# Redesigning an antibody Fv against RelE

Target, the bacterial translation repressor RelE: MSYTVVLTNPAKKQIRKLPRSVQEQIIFMLEGLSEDPRPYHSTKLVGHQTAWRIKVGQYRVIYDIFDAELVVSVVRAAHRREVYR

Starting Fv: VH: QVQLVQSGAEVKKPGASVKVSCKASGYTFTDYAMHWVRQAPGQGLEWMGTIRLLTGRTNYAQKFQGRVSMTRDTSTSTVYMELSSLRYEDTAVYYCARSLWDYLTGPGPGGAGGLGYWGQGTLVTVSS VL: QSVLTQPASVSGSPGQSITISCTGTSSDIQLGKYVSWYQQHPGKAPKLMIYEVSKRPSGVSSRFSGSKSGNTASLTISGLQAEDEADYYCFSLVDSSDQVFGGGTKLTVL

Backbone model:
Amino acid sequence: MSYTVVLTNPAKKQIRKLPRSVQEQIIFMLEGLSEDPRPYHSTKLVGHQTAWRIKVGQYRVIYDIFDAELVVSVVRAAHRREVYR
Amino acid sequence: QVQLVQSGAEVKKPGASVKVSCKASGYTFTDYAMHWVRQAPGQGLEWMGTIRLLTGRTNYAQKFQGRVSMTRDTSTSTVYMELSSLRYEDTAVYYCARSLWDYLTGPGPGGAGGLGYWGQGTLVTVSS
Amino acid sequence: QSVLTQPASVSGSPGQSITISCTGTSSDIQLGKYVSWYQQHPGKAPKLMIYEVSKRPSGVSSRFSGSKSGNTASLTISGLQAEDEADYYCFSLVDSSDQVFGGGTKLTVL
Repeated sequence: MSYTVVLTNPAKKQIRKLPRSVQEQIIFMLEGLSEDPRPYHSTKLVGHQTAWRIKVGQYRVIYDIFDAELVVSVVRAAHRREVYR
Repeated sequence: QVQLVQSGAEVKKPGASVKVSCKASGYTFTDYAMHWVRQAPGQGLEWMGTIRLLTGRTNYAQKFQGRVSMTRDTSTSTVYMELSSLRYEDTAVYYCARSLWDYLTGPGPGGAGGLGYWGQGTLVTVSS
Repeated sequence: QSVLTQPASVSGSPGQSITISCTGTSSDIQLGKYVSWYQQHPGKAPKLMIYEVSKRPSGVSSRFSGSKSGNTASLTISGLQAEDEADYYCFSLVDSSDQVFGGGTKLTVL
């Protein structure tokens, strides 16, 4: 059972401005979410129905999981200081 | 100018393997996914799979799972498709095709269609 | 085994408009935003004509247009010309990782 991983326009813009090596690491992790949207190192965000977080170095990637649609929607990717503002 | 140049025609016996190469030029090789598509004589186009060149991750059509391997060599900007356990029905022209979108644009990291640039094709004939 | 159904052939006379359809074969095969169309002349590699349902790449004639209604995508060629005689294929994502060509449509210009 595979999930479709999509990026929101804000997430695309945020990822594009990160260092290239960070972009590669993030994209590698995102590609894995299609097979496992809840890897053991991911964290469900408290107070949210569908939102999850994964750490990539000093960066955080926020995504929503929609199990009924088999969709993962990546909504933010930013440095840990900026990801929740 | 984007160019995809494939290796020459091959003749193989049933049970053998074939490895077709696709050398890319005119763009940043690792930014885009590469697809492989085949066409048996007189038949339609058949998608075989995709390799995402930034990460090396592959997705294969279920029909070819276990028989196909797609790899990359970033130092030569070359993609390879290897098909094993060849049968007579594997006789086809094999194309490499590059996506329109890089790893962030279009359908996102999972990649879907939009095959904007094609190699010239490689005829692989399986005969005894 | 195409889960995208196209008519096997269509024909038209020079100057006419023709439409080629591409339909998902079941309720589980839903055409989305990433439908593309390819033209193939005999002995040649396919050429991308339409992407994202209705967008044309640079260098493709405005006589080619695409649309989608419900679970059917359509390629329309207006002002039909002899060089339009070719095979046409739709291509789409059919689940999260599987991508499929339609069976192809032979266009004959009478």

Binder residues carry H: or L: for the heavy or light chain, numbered sequentially along each chain, and RelE residues have no prefix. All structures and binding outcomes here were computed, not measured.

The site combined a strand (T4 to L7), a basic stretch (K12, R16, R20) and a helical face bearing I27, F28 and E31. CDR-H1 met R20, CDR-H2 covered the helical face, CDR-H3 reached from there to the basic stretch and strand, and CDR-L3 touched S2.

## Step 1. H:52 and H:104

Swapping R to V at position H:52 and L to F at H:104 gave a probable large impairment. H:R52 had formed a salt bridge with E31, and H:L104 had packed against I15 and R16. The variant could not be placed reliably on RelE, so lost charge and added bulk both remained possible causes.

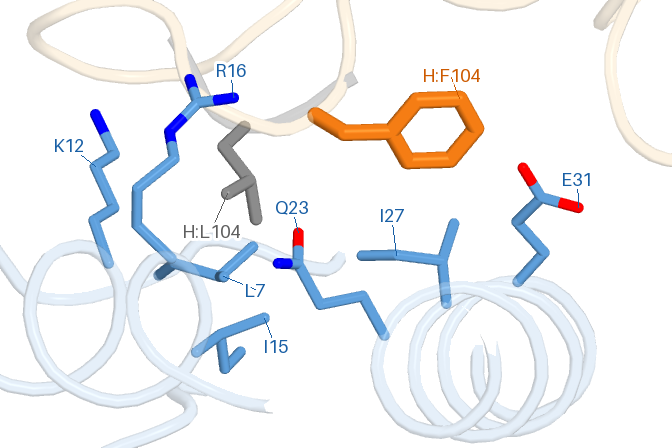
L to F at H:104 near I15 and R16, overlaid on the earlier pose, with the old side chain gray, the new one orange and RelE residues blue. Only one of the repeated predictions is pictured each time, with dashes for its possible hydrogen bonds; the description keeps to bonds found in a majority of the models.

## Step 2. H:31 and H:55

With D to N at position H:31 and T to S at H:55, predicted affinity slipped. H:D31 had paired with R20, while H:T55 had hydrogen-bonded to E31 and rested on I27 and F28. No dependable pose emerged. Both swaps were conservative, yet one removed a charge and the other a methyl group suited to packing.

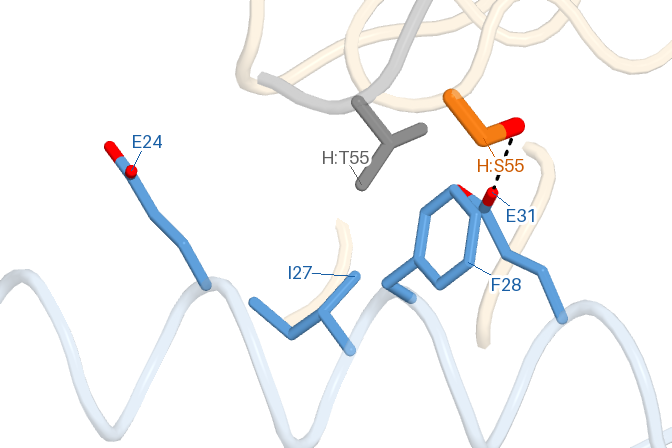
T to S at H:55, with E24, I27, F28 and E31.

## Step 3. H:52

Versus the current lead, R to Y at position H:52 was predicted to bind far worse. Tyrosine can donate a hydrogen bond but cannot replace a salt bridge to E31. Although the pose was uncertain, this lone swap suggested that the arginine's charge and reach mattered, consistent with step 1.

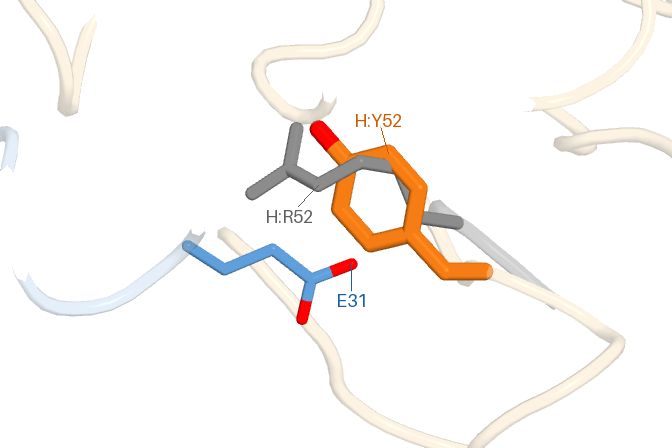
R to Y at H:52, beside E31.

## Step 4. H:54 and H:105

The binder with L to V at position H:54 and T to V at H:105 was expected to bind much less avidly than the current lead. H:L54 had lain against E24 and I27, whereas H:T105 only grazed K12 and R16. Valine shortened the first and stripped the hydroxyl from the second. Without a trustworthy pose, neither could be singled out.

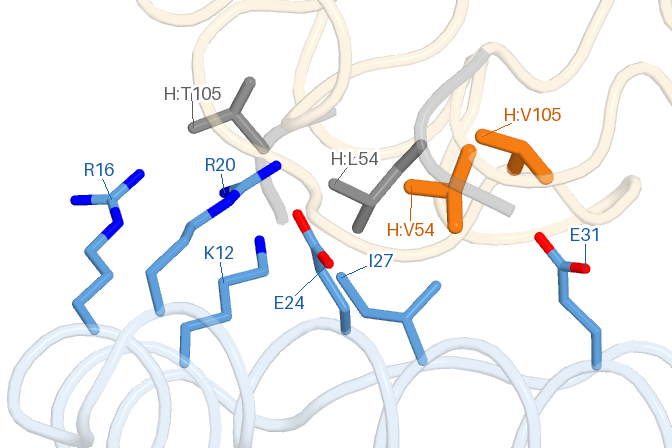
L to V at H:54 and T to V at H:105, with K12, R16, E24 and I27.

## Step 5. H:103

Y to G at position H:103 appeared highly detrimental to predicted binding. The tyrosine had hydrogen-bonded to Q23 and covered I27, and the variant had no well-defined pose. Glycine may have left that hydrophobic surface bare while loosening CDR-H3.

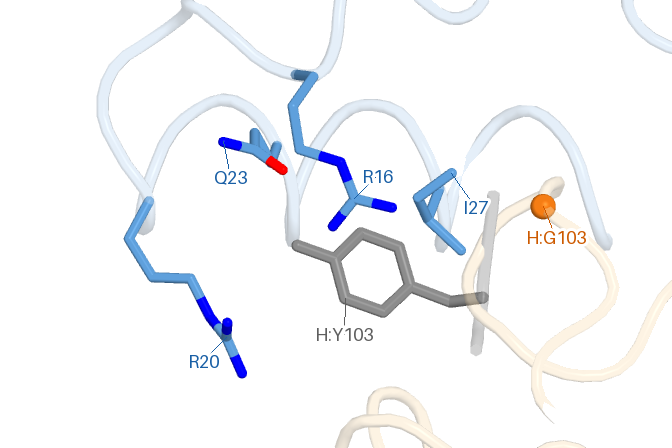
Y to G at H:103 near Q23 and I27, overlaid on the earlier pose.

## Step 6. L:96

S to L at position L:96 was a probable impairment. Serine had packed against S2, which leucine scarcely reached, and a new contact between H:P109 and E31 did not compensate. This polar edge seemed to suit a small side chain. The starting design remained the current lead.

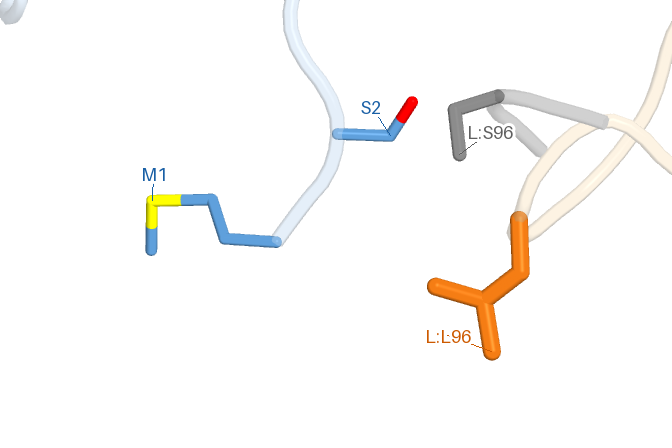
S to L at L:96 near M1 and S2, with the old binder overlaid on the new pose.

## Step 7. H:57 and H:108

When R to L at position H:57 accompanied G to P at H:108, modelled affinity fell sharply. H:R57 had supplied another salt bridge to E31, while H:G108 had merely brushed L7. The binding pose was unresolved. Either the lost charge or proline's rigid backbone could have been responsible.

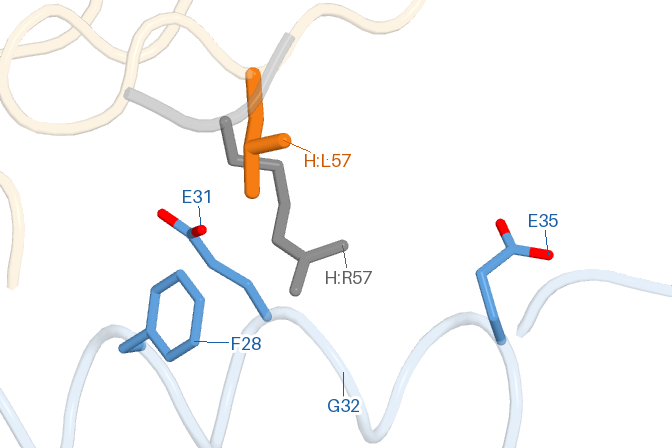
R to L at H:57, with F28, E31, G32 and E35.

## Step 8. H:109

Compared with the current lead, P to V at position H:109 was predicted to bind better. Proline had packed on V5 and L7. Valine packed on V5, I27 and E31 and formed a backbone-to-backbone hydrogen bond with V5. Unlike proline, it has a backbone NH and favors extended conformations, which plausibly helped the loop pair with RelE's strand. This variant became the current lead.

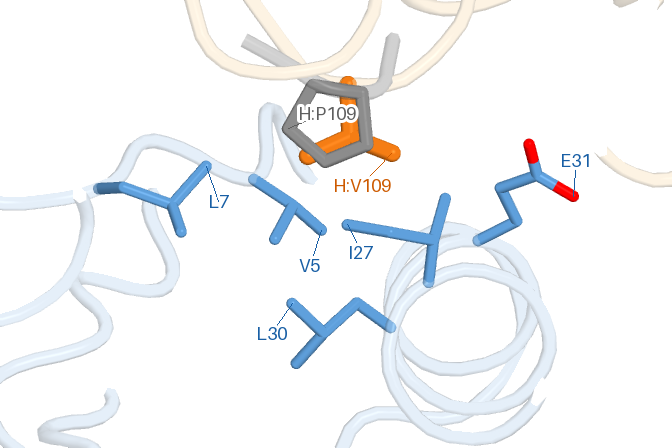
P to V at H:109, with V5, L7, I27, L30 and E31.

## Step 9. H:109 and L:96

The binder with V to G at position H:109 and S to K at L:96 was expected to bind less avidly than the current lead. Glycine kept none of valine's steady contacts, suggesting that a backbone NH alone was insufficient. Lysine still touched S2 but lost the hydrogen bond that serine made in the current lead. Both losses may have contributed.

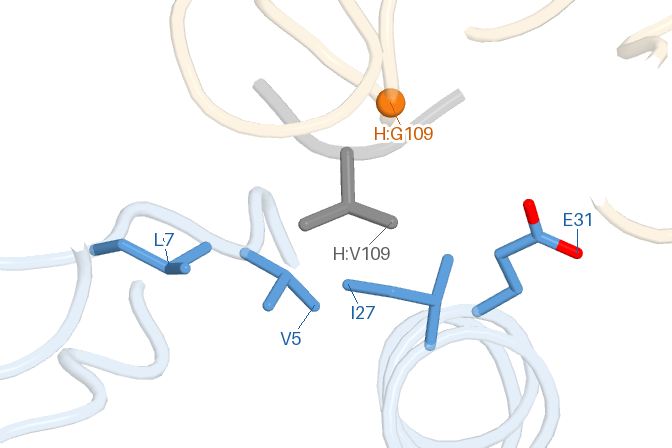
V to G at H:109, with V5, L7, I27 and E31.

## Step 10. H:54 and H:57

L to Q at position H:54 with R to F at H:57 appeared strongly detrimental in the prediction. Glutamine put a polar group where leucine had met I27. Phenylalanine could supply neither arginine's salt bridge to E31 nor its hydrogen bond to the F28 backbone. No reliable pose was available to distinguish these effects.

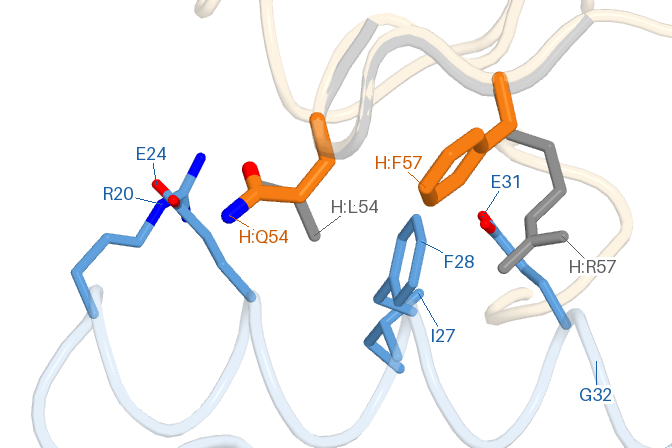
L to Q at H:54 and R to F at H:57 near E24, I27, F28 and E31, overlaid on the earlier pose.

## Step 11. H:107 and H:109

P to N at position H:107 with V to Y at H:109 produced a probable severe impairment. H:P107 had lightly touched T4 and V6, while H:V109 sat among V5, I27 and E31. The variant's placement was uncertain. Tyrosine may have crowded that space, or removing proline may have relaxed the loop.

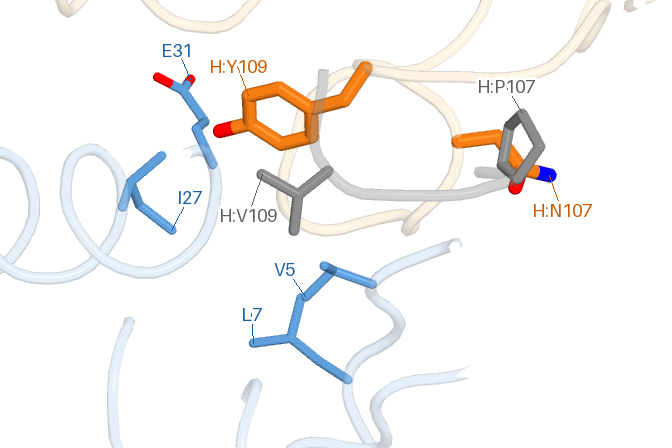
P to N at H:107 and V to Y at H:109 near V5, L7, I27 and E31, overlaid on the earlier pose.

## Step 12. H:55 and H:57

Where T to W at position H:55 and R to N at H:57 were made, predicted affinity dropped steeply. Both original residues had bonded to E31, and no convincing pose survived their replacement. Tryptophan was perhaps too large for threonine's place against I27 and F28, and asparagine lacked arginine's length and charge.

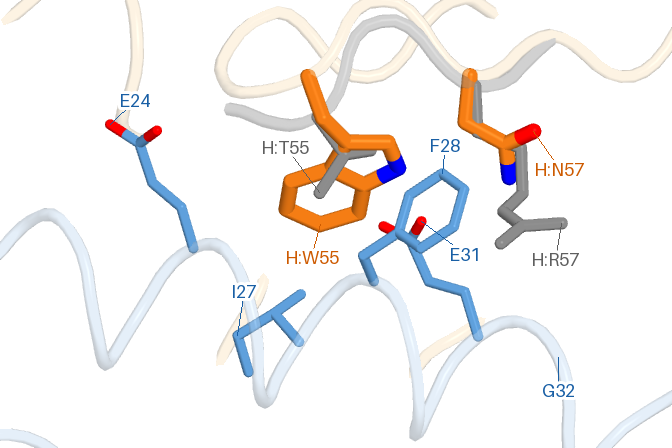
T to W at H:55 and R to N at H:57 near I27, F28 and E31, overlaid on the earlier pose.

## Step 13. H:103 and H:109

Versus the current lead, Y to F at position H:103 with V to P at H:109 was computed to bind far worse. Phenylalanine retained the I27 contact but lost tyrosine's hydrogen bonds to R20 and Q23. Proline gave up the V5 backbone bond and held no steady contact. Reversing step 8 probably explained some of the decline, but phenylalanine's share was unknown.

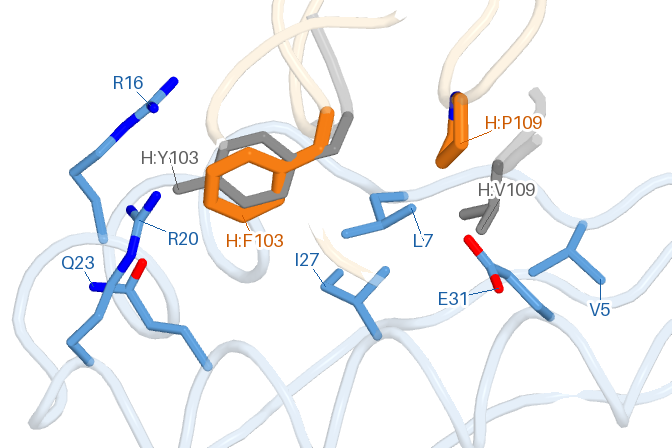
Y to F at H:103 and V to P at H:109, with V5, R20, Q23 and I27.

## Step 14. H:108 and L:30

The binder with G to L at position H:108 and Q to H at L:30 was expected to bind more avidly than the current lead. Glycine had only skimmed V5. Leucine packed on V5 and L30 and took over the V5 backbone bond from H:V109, which lost its hold on that residue. H:P107 also settled against T4 and V6.

Neither residue at L:30 contacted RelE steadily, so better hydrophobic packing along the strand was the likelier explanation, though it was not isolated. Both swaps entered the current lead.

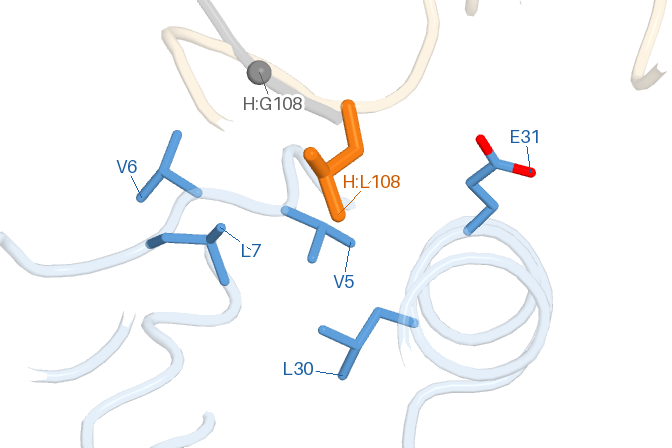
G to L at H:108, with V5, V6, L7, L30 and E31.

## Step 15. H:54 and H:103

L to I at position H:54 with Y to I at H:103 appeared beneficial to predicted binding. H:I54 kept E24 and I27 and added Q23. H:I103 packed on I27, replacing a tyrosine that by then contacted R20 and Q23. Nearby, H:D31 gained a salt bridge and a backbone hydrogen bond to R16, and H:D102 packed against K12.

The tyrosine's hydrogen bonds were therefore dispensable in this setting. Two branched side chains may have fitted the helix better, although neither was tested alone. Both were kept.

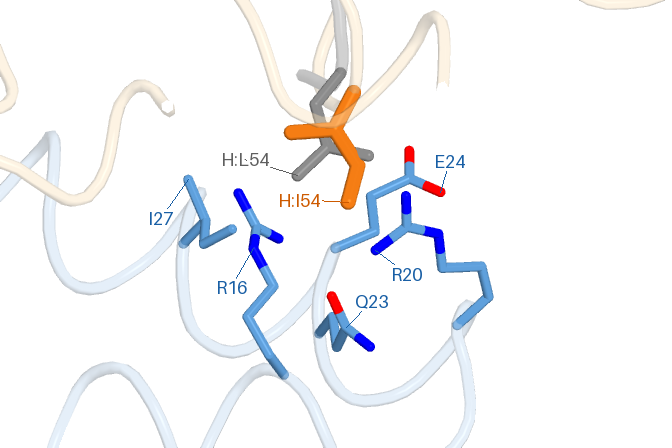
L to I at H:54, with R16, R20, Q23, E24 and I27.

## The final design

Step 15 gave the best design overall: VH: QVQLVQSGAEVKKPGASVKVSCKASGYTFTDYAMHWVRQAPGQGLEWMGTIRLITGRTNYAQKFQGRVSMTRDTSTSTVYMELSSLRYEDTAVYYCARSLWDILTGPLVGGAGGLGYWGQGTLVTVSS VL: QSVLTQPASVSGSPGQSITISCTGTSSDIHLGKYVSWYQQHPGKAPKLMIYEVSKRPSGVSSRFSGSKSGNTASLTISGLQAEDEADYYCFSLVDSSDQVFGGGTKLTVL

It carried H:I54, H:I103, H:L108, H:V109 and L:H30. Its modelled interface was confident, and its predicted binding was far better than at the start.

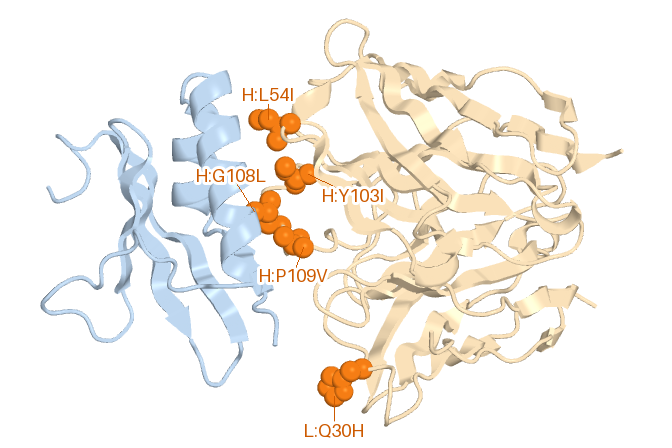
The final complex, with RelE pale blue, the binder pale orange and side chains that differ from the start as orange spheres.

## What RelE wanted from a binder

The predictions favored complementary charges: H:R52 and H:R57 at E31, and H:D31 and H:D102 facing the basic stretch. H:R52 had the clearest support, since the others were changed only in pairs or left untested.

Around I27, they favored medium aliphatic side chains at H:54, H:103 and H:104, with threonine at H:55. Along the strand, they favored H:L108, which combined hydrophobic packing with a backbone bond to V5. Valine beat proline at H:109, although it was no longer a main contact in the final model. Serine suited L:96 beside S2.

Designs fared worse in the predictions when they removed either arginine, put glycine at H:103 or H:109, or enlarged L:96. Aromatics at H:55, H:104 and H:109 and proline at H:108 also warranted caution, though each appeared only alongside another swap.